# Antibody swaps against the acid stress protein IbaG

The target is the bacterial acid stress protein IbaG.

Target sequence: MAMESGEIVRLIQESIPDADVRIDDLKGDGDHYAAHVLSASFRGKSRIQQHQMVYKALKGRMGDQLHALALKTDVPAEN

Starting antibody Fv, with VH and VL each numbered sequentially: VH: EVTLKESGPALVKPTQTLTLTCTFSGFSMSTDIIEVGWIRQPPGKALEWLANIDDKDEKYYNPSLKNRLTISKDTSKNQVVLTMTNMDPVDTATYYCARFSLYGTVVWGQGTMVTVSS VL: DIQMTQSPSSLSASVGDRVTITCLASEDIDGFLAWYQQKPGKAPKLLIYAADTLDSGVPSRFSGSGSGTDYTLTISSLQPEDFATYYCQQQYTSPFTFGGGTKVEIK

All structures and binding outcomes here are computed predictions, not measurements.

## VH S101D / VL S94I

VH S101, in CDR-H3, makes a backbone hydrogen bond to target Q52. VL S94, in CDR-L3, has no lasting contact. Relative to the start, predicted binding improves, and both swaps carry forward as the running best.

VH D101 keeps the backbone bond, VL I94 grazes target Q49, and VH Y60 gains a hydrogen bond to the backbone of target R47. The loops may settle more favorably, but neither swap can be credited alone.

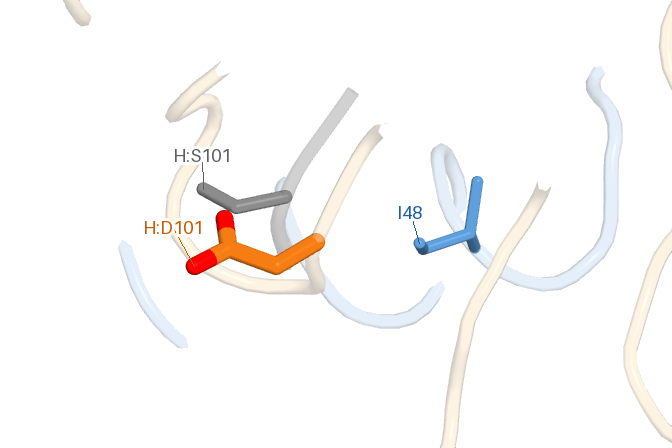
VH S101D near target I48, with the old side chain gray, the new one orange and the target blue. In every panel, a dashed line is a polar contact in that particular model; the text counts only contacts that most of the models share.

## VH D54Y / VL Y92W

VH D54, in CDR-H2, forms a salt bridge with target R47. VL Y92, in CDR-L3, lies against target K45 and makes a backbone hydrogen bond to target Q49. I'd call this pair neutral for predicted binding, so the running best stands.

VH Y54 rests on target R47. VH D55 and K56 lose that arginine, while VH E58 picks up a salt bridge to it. VL W92 adds contact with target M53 and a backbone bond to target K45. Gains and losses may cancel.

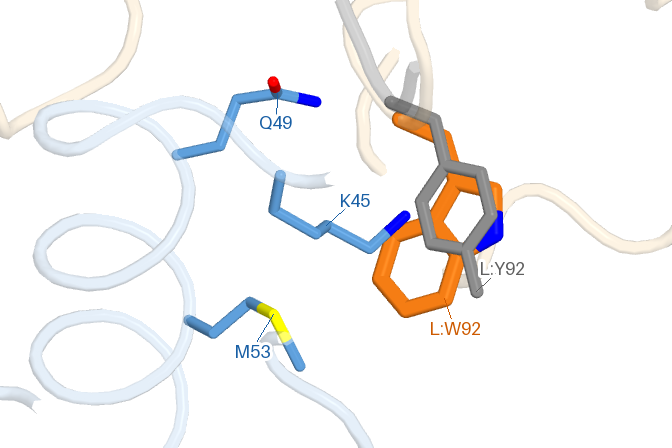
VL Y92W with target K45, Q49 and M53.

## VH D101N

VH D101 holds target Q52 through a backbone hydrogen bond. Upon VH D101N, the complex is predicted to form about as readily, and aspartate stays.

Asparagine makes the same bond with a similar shape and no charge, which suggests that a negative charge matters little here.

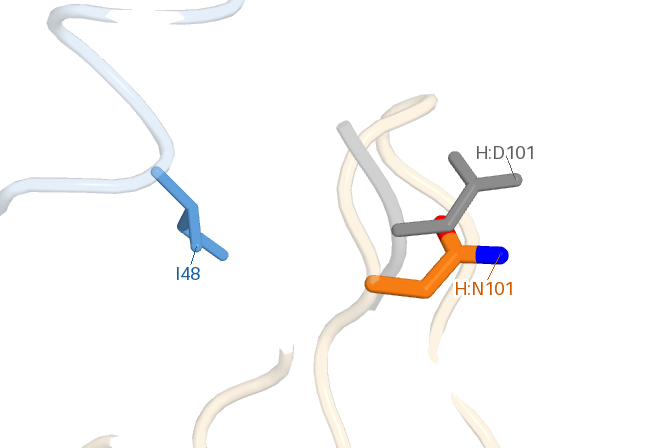
VH D101N beside target I48.

## VH E35D / VL D30N

VH E35, in CDR-H1, hydrogen-bonds to target S46 and touches target I48. VL D30, in CDR-L1, forms a salt bridge with target K56. When both swaps enter the running best, modelled binding holds steady, and neither is kept.

The shorter VH D35 still touches target I48 but loses the bond to the serine. VL N30 exchanges its salt bridge for hydrogen bonds to the same lysine. Neither lost interaction appears essential.

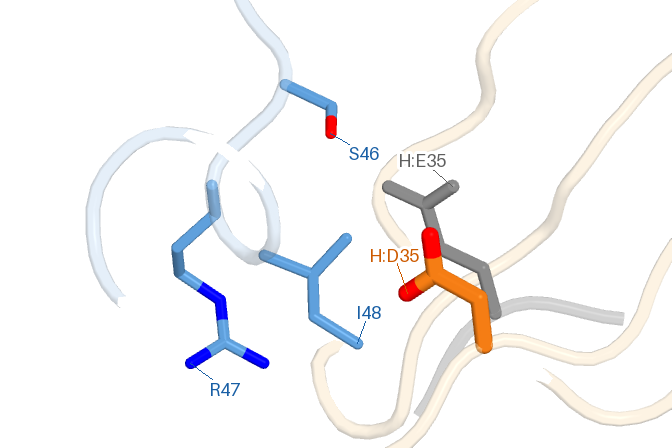
VH E35D with target S46, R47 and I48.

## VL Y92R

Here arginine replaces VL Y92, the ring lying against target K45. Predicted binding is diminished, and tyrosine stays.

VL R92 keeps both that contact and the backbone bond to target Q49, but it puts a positive charge beside the lysine's own. Repulsion is the likely cost, consistent with uncharged tryptophan being tolerated in the earlier pair.

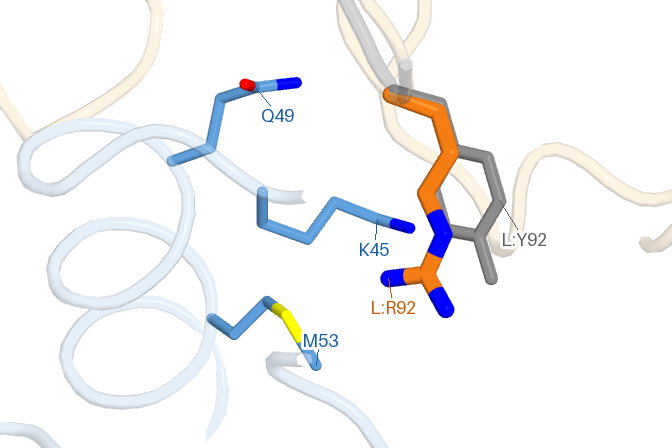
VL Y92R with target K45, Q49 and M53.

## VH Y60F / VL D30E

VH Y60, in CDR-H2, rests on target S46 and hydrogen-bonds to the backbone of target R47. VL D30 pairs with target K56. For this candidate, computed binding is essentially unchanged, and the running best stands.

Neither new residue holds a stable contact, and VL F32 also loses touch with target K56. The contacts do not explain why this costs so little, but the tyrosine hydroxyl appears dispensable in this setting.

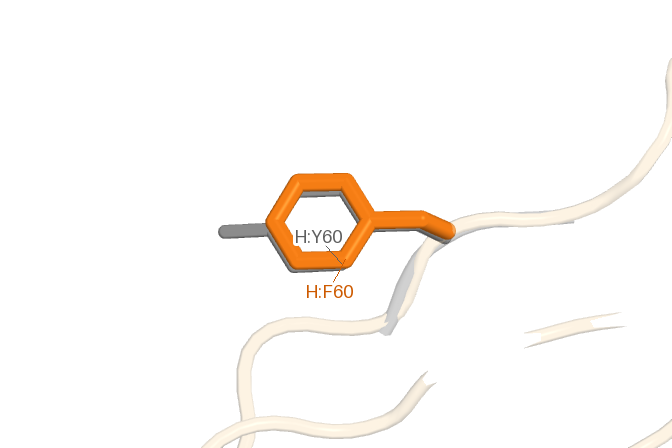
VH Y60F, with the old binder laid onto the new pose and no target residue close enough to draw.

## VH Y103Q

VH Y103, in CDR-H3, only brushes target Q52 and Y55. I'd call VH Y103Q a winner for predicted binding, and it joins the running best.

VH Q103 merely grazes target Q52, so no new contact accounts for the gain. A flexible polar side chain may suit this spot better than a large ring with little to lie against.

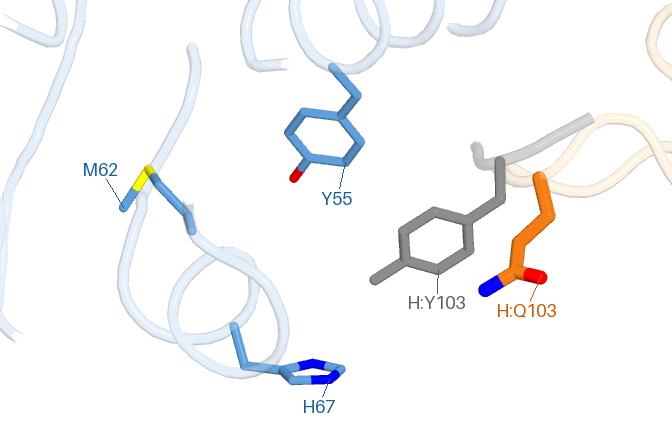
VH Y103Q with target Y55, M62 and H67.

## VH Y60S

VH Y60 contacts target S46 and the backbone of target R47. Upon its swap to serine, the complex is expected to form less readily, so tyrosine remains.

VH S60 makes no lasting contact. Phenylalanine lost the same contacts without penalty in its paired candidate, so their loss is an incomplete explanation. The aromatic ring may help support the surrounding binder surface.

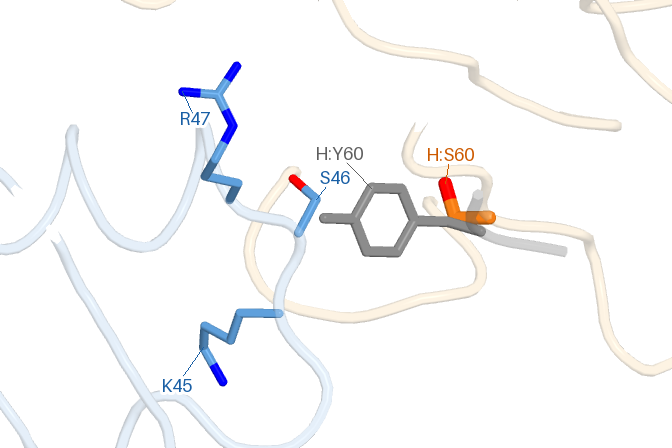
VH Y60S with target K45, S46 and R47.

## VH L102V

VH L102, in CDR-H3, sits against the helical target residues H51 and Y55 and makes a backbone hydrogen bond to target Q52. When valine is introduced, predicted binding declines, and leucine is retained.

VH V102 keeps only the contact with target Y55, although VH I33 now meets target H51. Valine is shorter and branches closer to the backbone, so it probably cannot span this patch as leucine does.

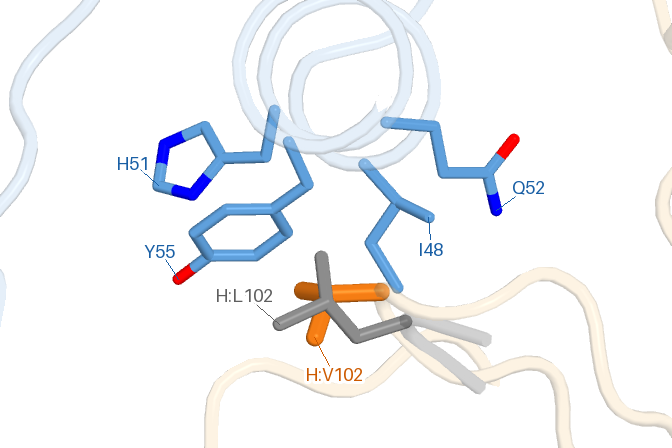
VH L102V with target I48, H51, Q52 and Y55.

## VL I94Y

Here tyrosine replaces VL I94, which in the current running best shares a backbone-to-backbone hydrogen bond with target G44. Modelled binding is weakened, and isoleucine stays.

VL Y94 hydrogen-bonds to target S46 and lies against target S46 and Q49. VL Y92 gains backbone bonds, and VL D52 gains a salt bridge to target K59. However, VL T93 and position 94 both lose target G44, and VH Y60 and L102 each lose a hydrogen bond. The bulky ring plausibly makes its contacts at the expense of the wider fit.

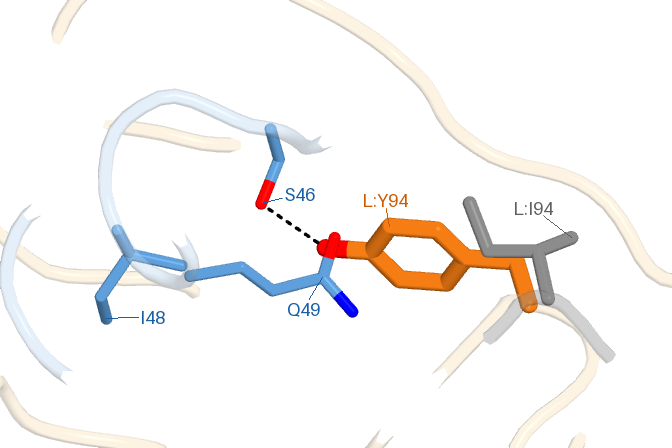
VL I94Y with target S46, I48 and Q49, the old binder laid onto the new pose.

## VL F96L

This candidate puts leucine in place of VL F96, a CDR-L3 residue pressed against target Q49. Relative to the running best, predicted binding improves, and the swap carries forward.

VL L96 only skims target Q49, while VL I94 gains contact with target S46. A smaller hydrophobic side chain may give CDR-L3 room to settle against the target loop.

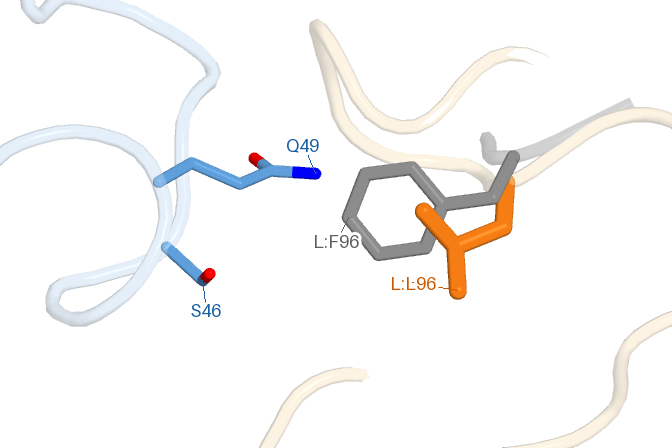
VL F96L with target S46 and Q49.

## VH D54L

VH D54 is one of two adjacent aspartates forming salt bridges with target R47. I'd call VH D54L a heavy loser for predicted binding, and it is dropped.

VH L54 touches the arginine but cannot balance its charge. VH D55 and K56 lose it too, while VH E58 gains a salt bridge to it and VH I33 meets target H51. Breaking the aspartate pair is a likely cost. Yet tyrosine caused similar losses without penalty, perhaps because its ring suits arginine better or because the accompanying VL Y92W compensated.

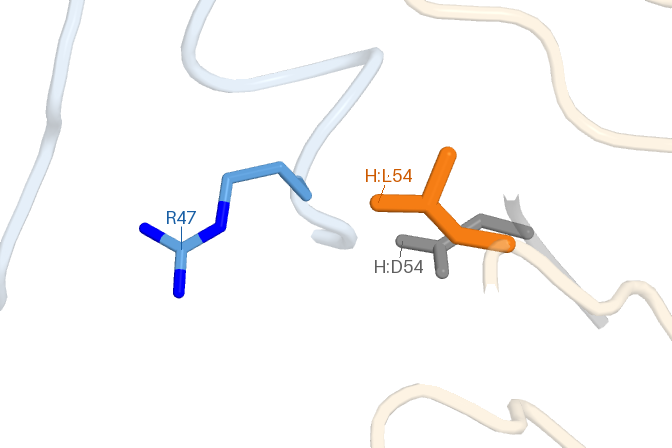
VH D54L beside target R47.

## VL Q91G

VL Q91, in CDR-L3, makes a backbone hydrogen bond to target Q49. Upon VL Q91G, the modelled complex forms about as readily, and the running best stands.

Glycine keeps the bond, and VL I94 gains contact with target Q49. This position seems to contribute through its main chain, which would explain why the side chain can go.

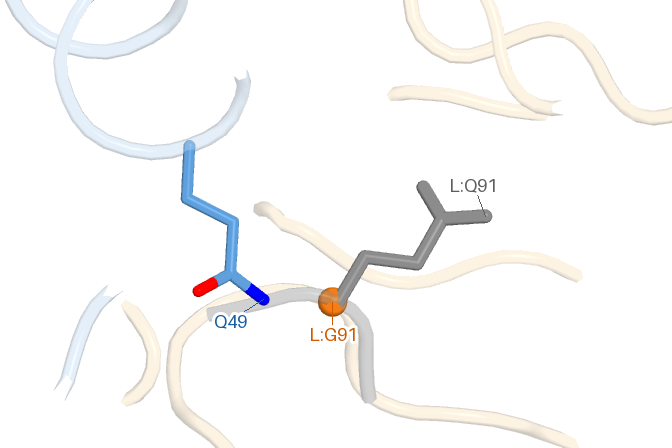
VL Q91G beside target Q49.

## VL D30Q/I94L

VL D30 holds target K56 by a salt bridge and a backbone hydrogen bond. VL I94 bonds to the backbone of target G44 and touches target S46. When both swaps are introduced, predicted binding holds steady, and neither is adopted.

VL Q30 only brushes target M53 and K56. VL L94 preserves isoleucine's contacts and adds target Q49, while VH I33 loses target I48. Leucine appears to be a fair substitute, and the salt bridge again looks optional.

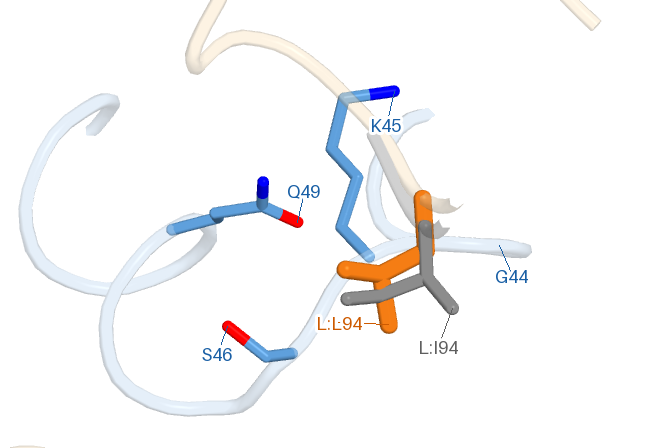
VL I94L with target G44, K45, S46 and Q49.

## VH F100W/D101N

Here two CDR-H3 neighbors change together: VH F100, which grazes target I48, and VH D101, with its backbone bond to target Q52. Predicted binding is greatly diminished, and the pair is discarded.

VH W100 presses on target I48, VH N101 loses its contact, and the pose shifts. VH D54 and Y60 lose their bonds to target R47, and the positive VH K56 comes close to that arginine's charge. New contacts from VH Q103 and VL Q91 do not make up for this. Since VH D101N was neutral earlier, tryptophan's bulk is the likelier cause, though it is not tested alone.

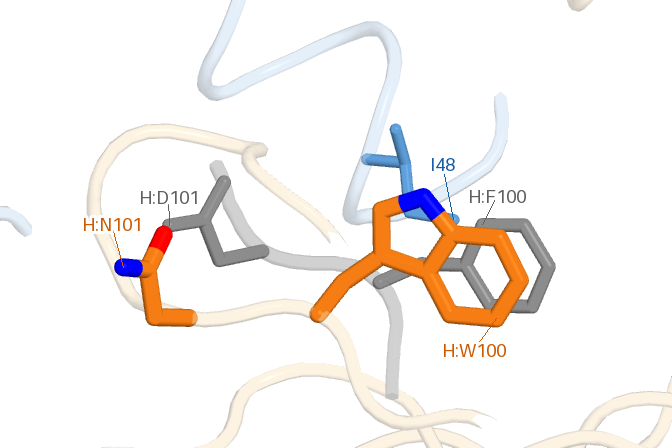
VH F100W/D101N near target I48, with the old binder laid onto the new pose.

## VL D30K

This candidate reverses the charge of VL D30, the salt-bridge partner of target K56. Relative to the running best, computed binding is about unchanged, so aspartate stays.

VL K30 makes only glancing contact with the target lysine, and VL I94 gains contact with target Q49. Two flexible lysines can probably avoid each other here, in keeping with this position's tolerance of asparagine, glutamate and glutamine.

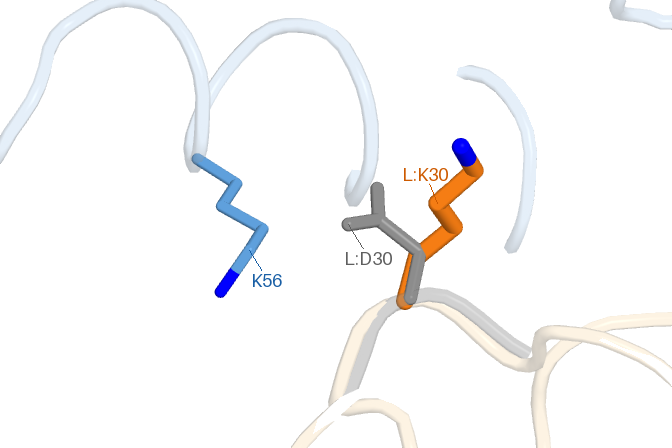
VL D30K beside target K56.

## VH G104H

VH G104, in CDR-H3, scarcely reaches target Q52. I'd call VH G104H neutral for predicted binding, and glycine is retained.

VH H104 lies against target Q52. There seems to be room for a side chain, but filling it brings no evident benefit.

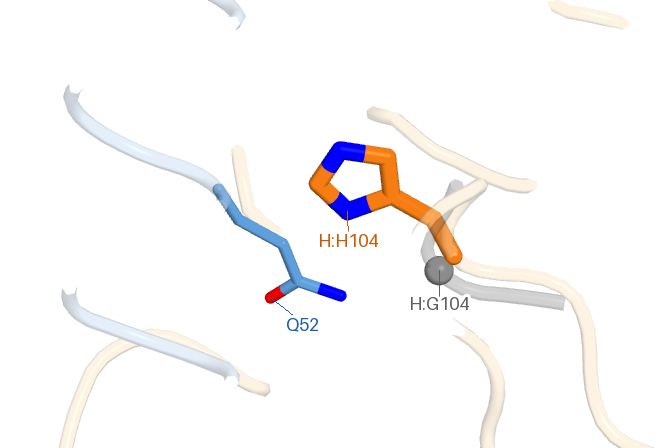
VH G104H beside target Q52.

## The overall best design

The best design in the series carries VH S101D/Y103Q and VL S94I/F96L. It is predicted to bind far better than the start, and its interface is modelled with confidence.

Final sequence: VH: EVTLKESGPALVKPTQTLTLTCTFSGFSMSTDIIEVGWIRQPPGKALEWLANIDDKDEKYYNPSLKNRLTISKDTSKNQVVLTMTNMDPVDTATYYCARFDLQGTVVWGQGTMVTVSS VL: DIQMTQSPSSLSASVGDRVTITCLASEDIDGFLAWYQQKPGKAPKLLIYAADTLDSGVPSRFSGSGSGTDYTLTISSLQPEDFATYYCQQQYTIPLTFGGGTKVEIK

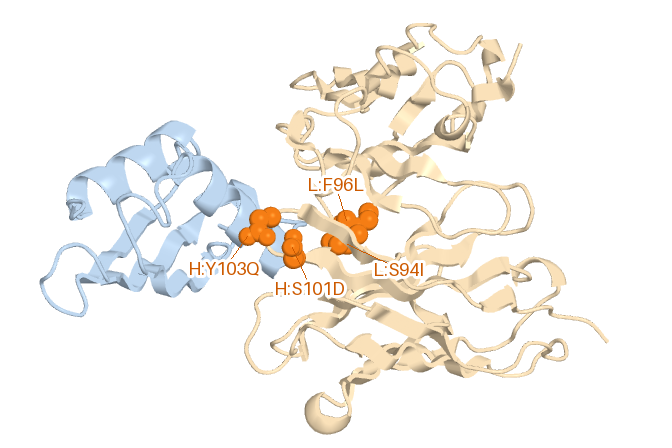
The whole final complex, with the target pale blue, the binder pale orange and the side chains that differ from the start as orange spheres.

## What IbaG wants from a binder

The predictions favor a binder that covers the target loop G44 to S46 and the helical residues from R47 to K56. On VH, they favor aspartates at 54 and 55 facing target R47, an aromatic ring at 60, and leucine at 102 reaching target H51 and Y55. Glutamine is preferred to tyrosine at VH 103, while aspartate and asparagine do about equally well at VH 101.

On VL, they favor an uncharged aromatic residue at 92 beside target K45, isoleucine or leucine at 94, and leucine over phenylalanine at 96. In the best model, CDR-L3 hydrogen-bonds to target G44 and Q49, and VL F32, never varied, covers target Q52, M53 and K56. VL 30, VL 91 and VH 104 tolerate the swaps tried.

The predictions disfavor a positive charge at VL 92, leucine at VH 54, and shrinking VH 60 to serine or VH 102 to valine. They also disfavor a larger, ring-bearing side chain at VL 94 and probably at VH 100, where added local contact comes with lost bonds elsewhere in the interface.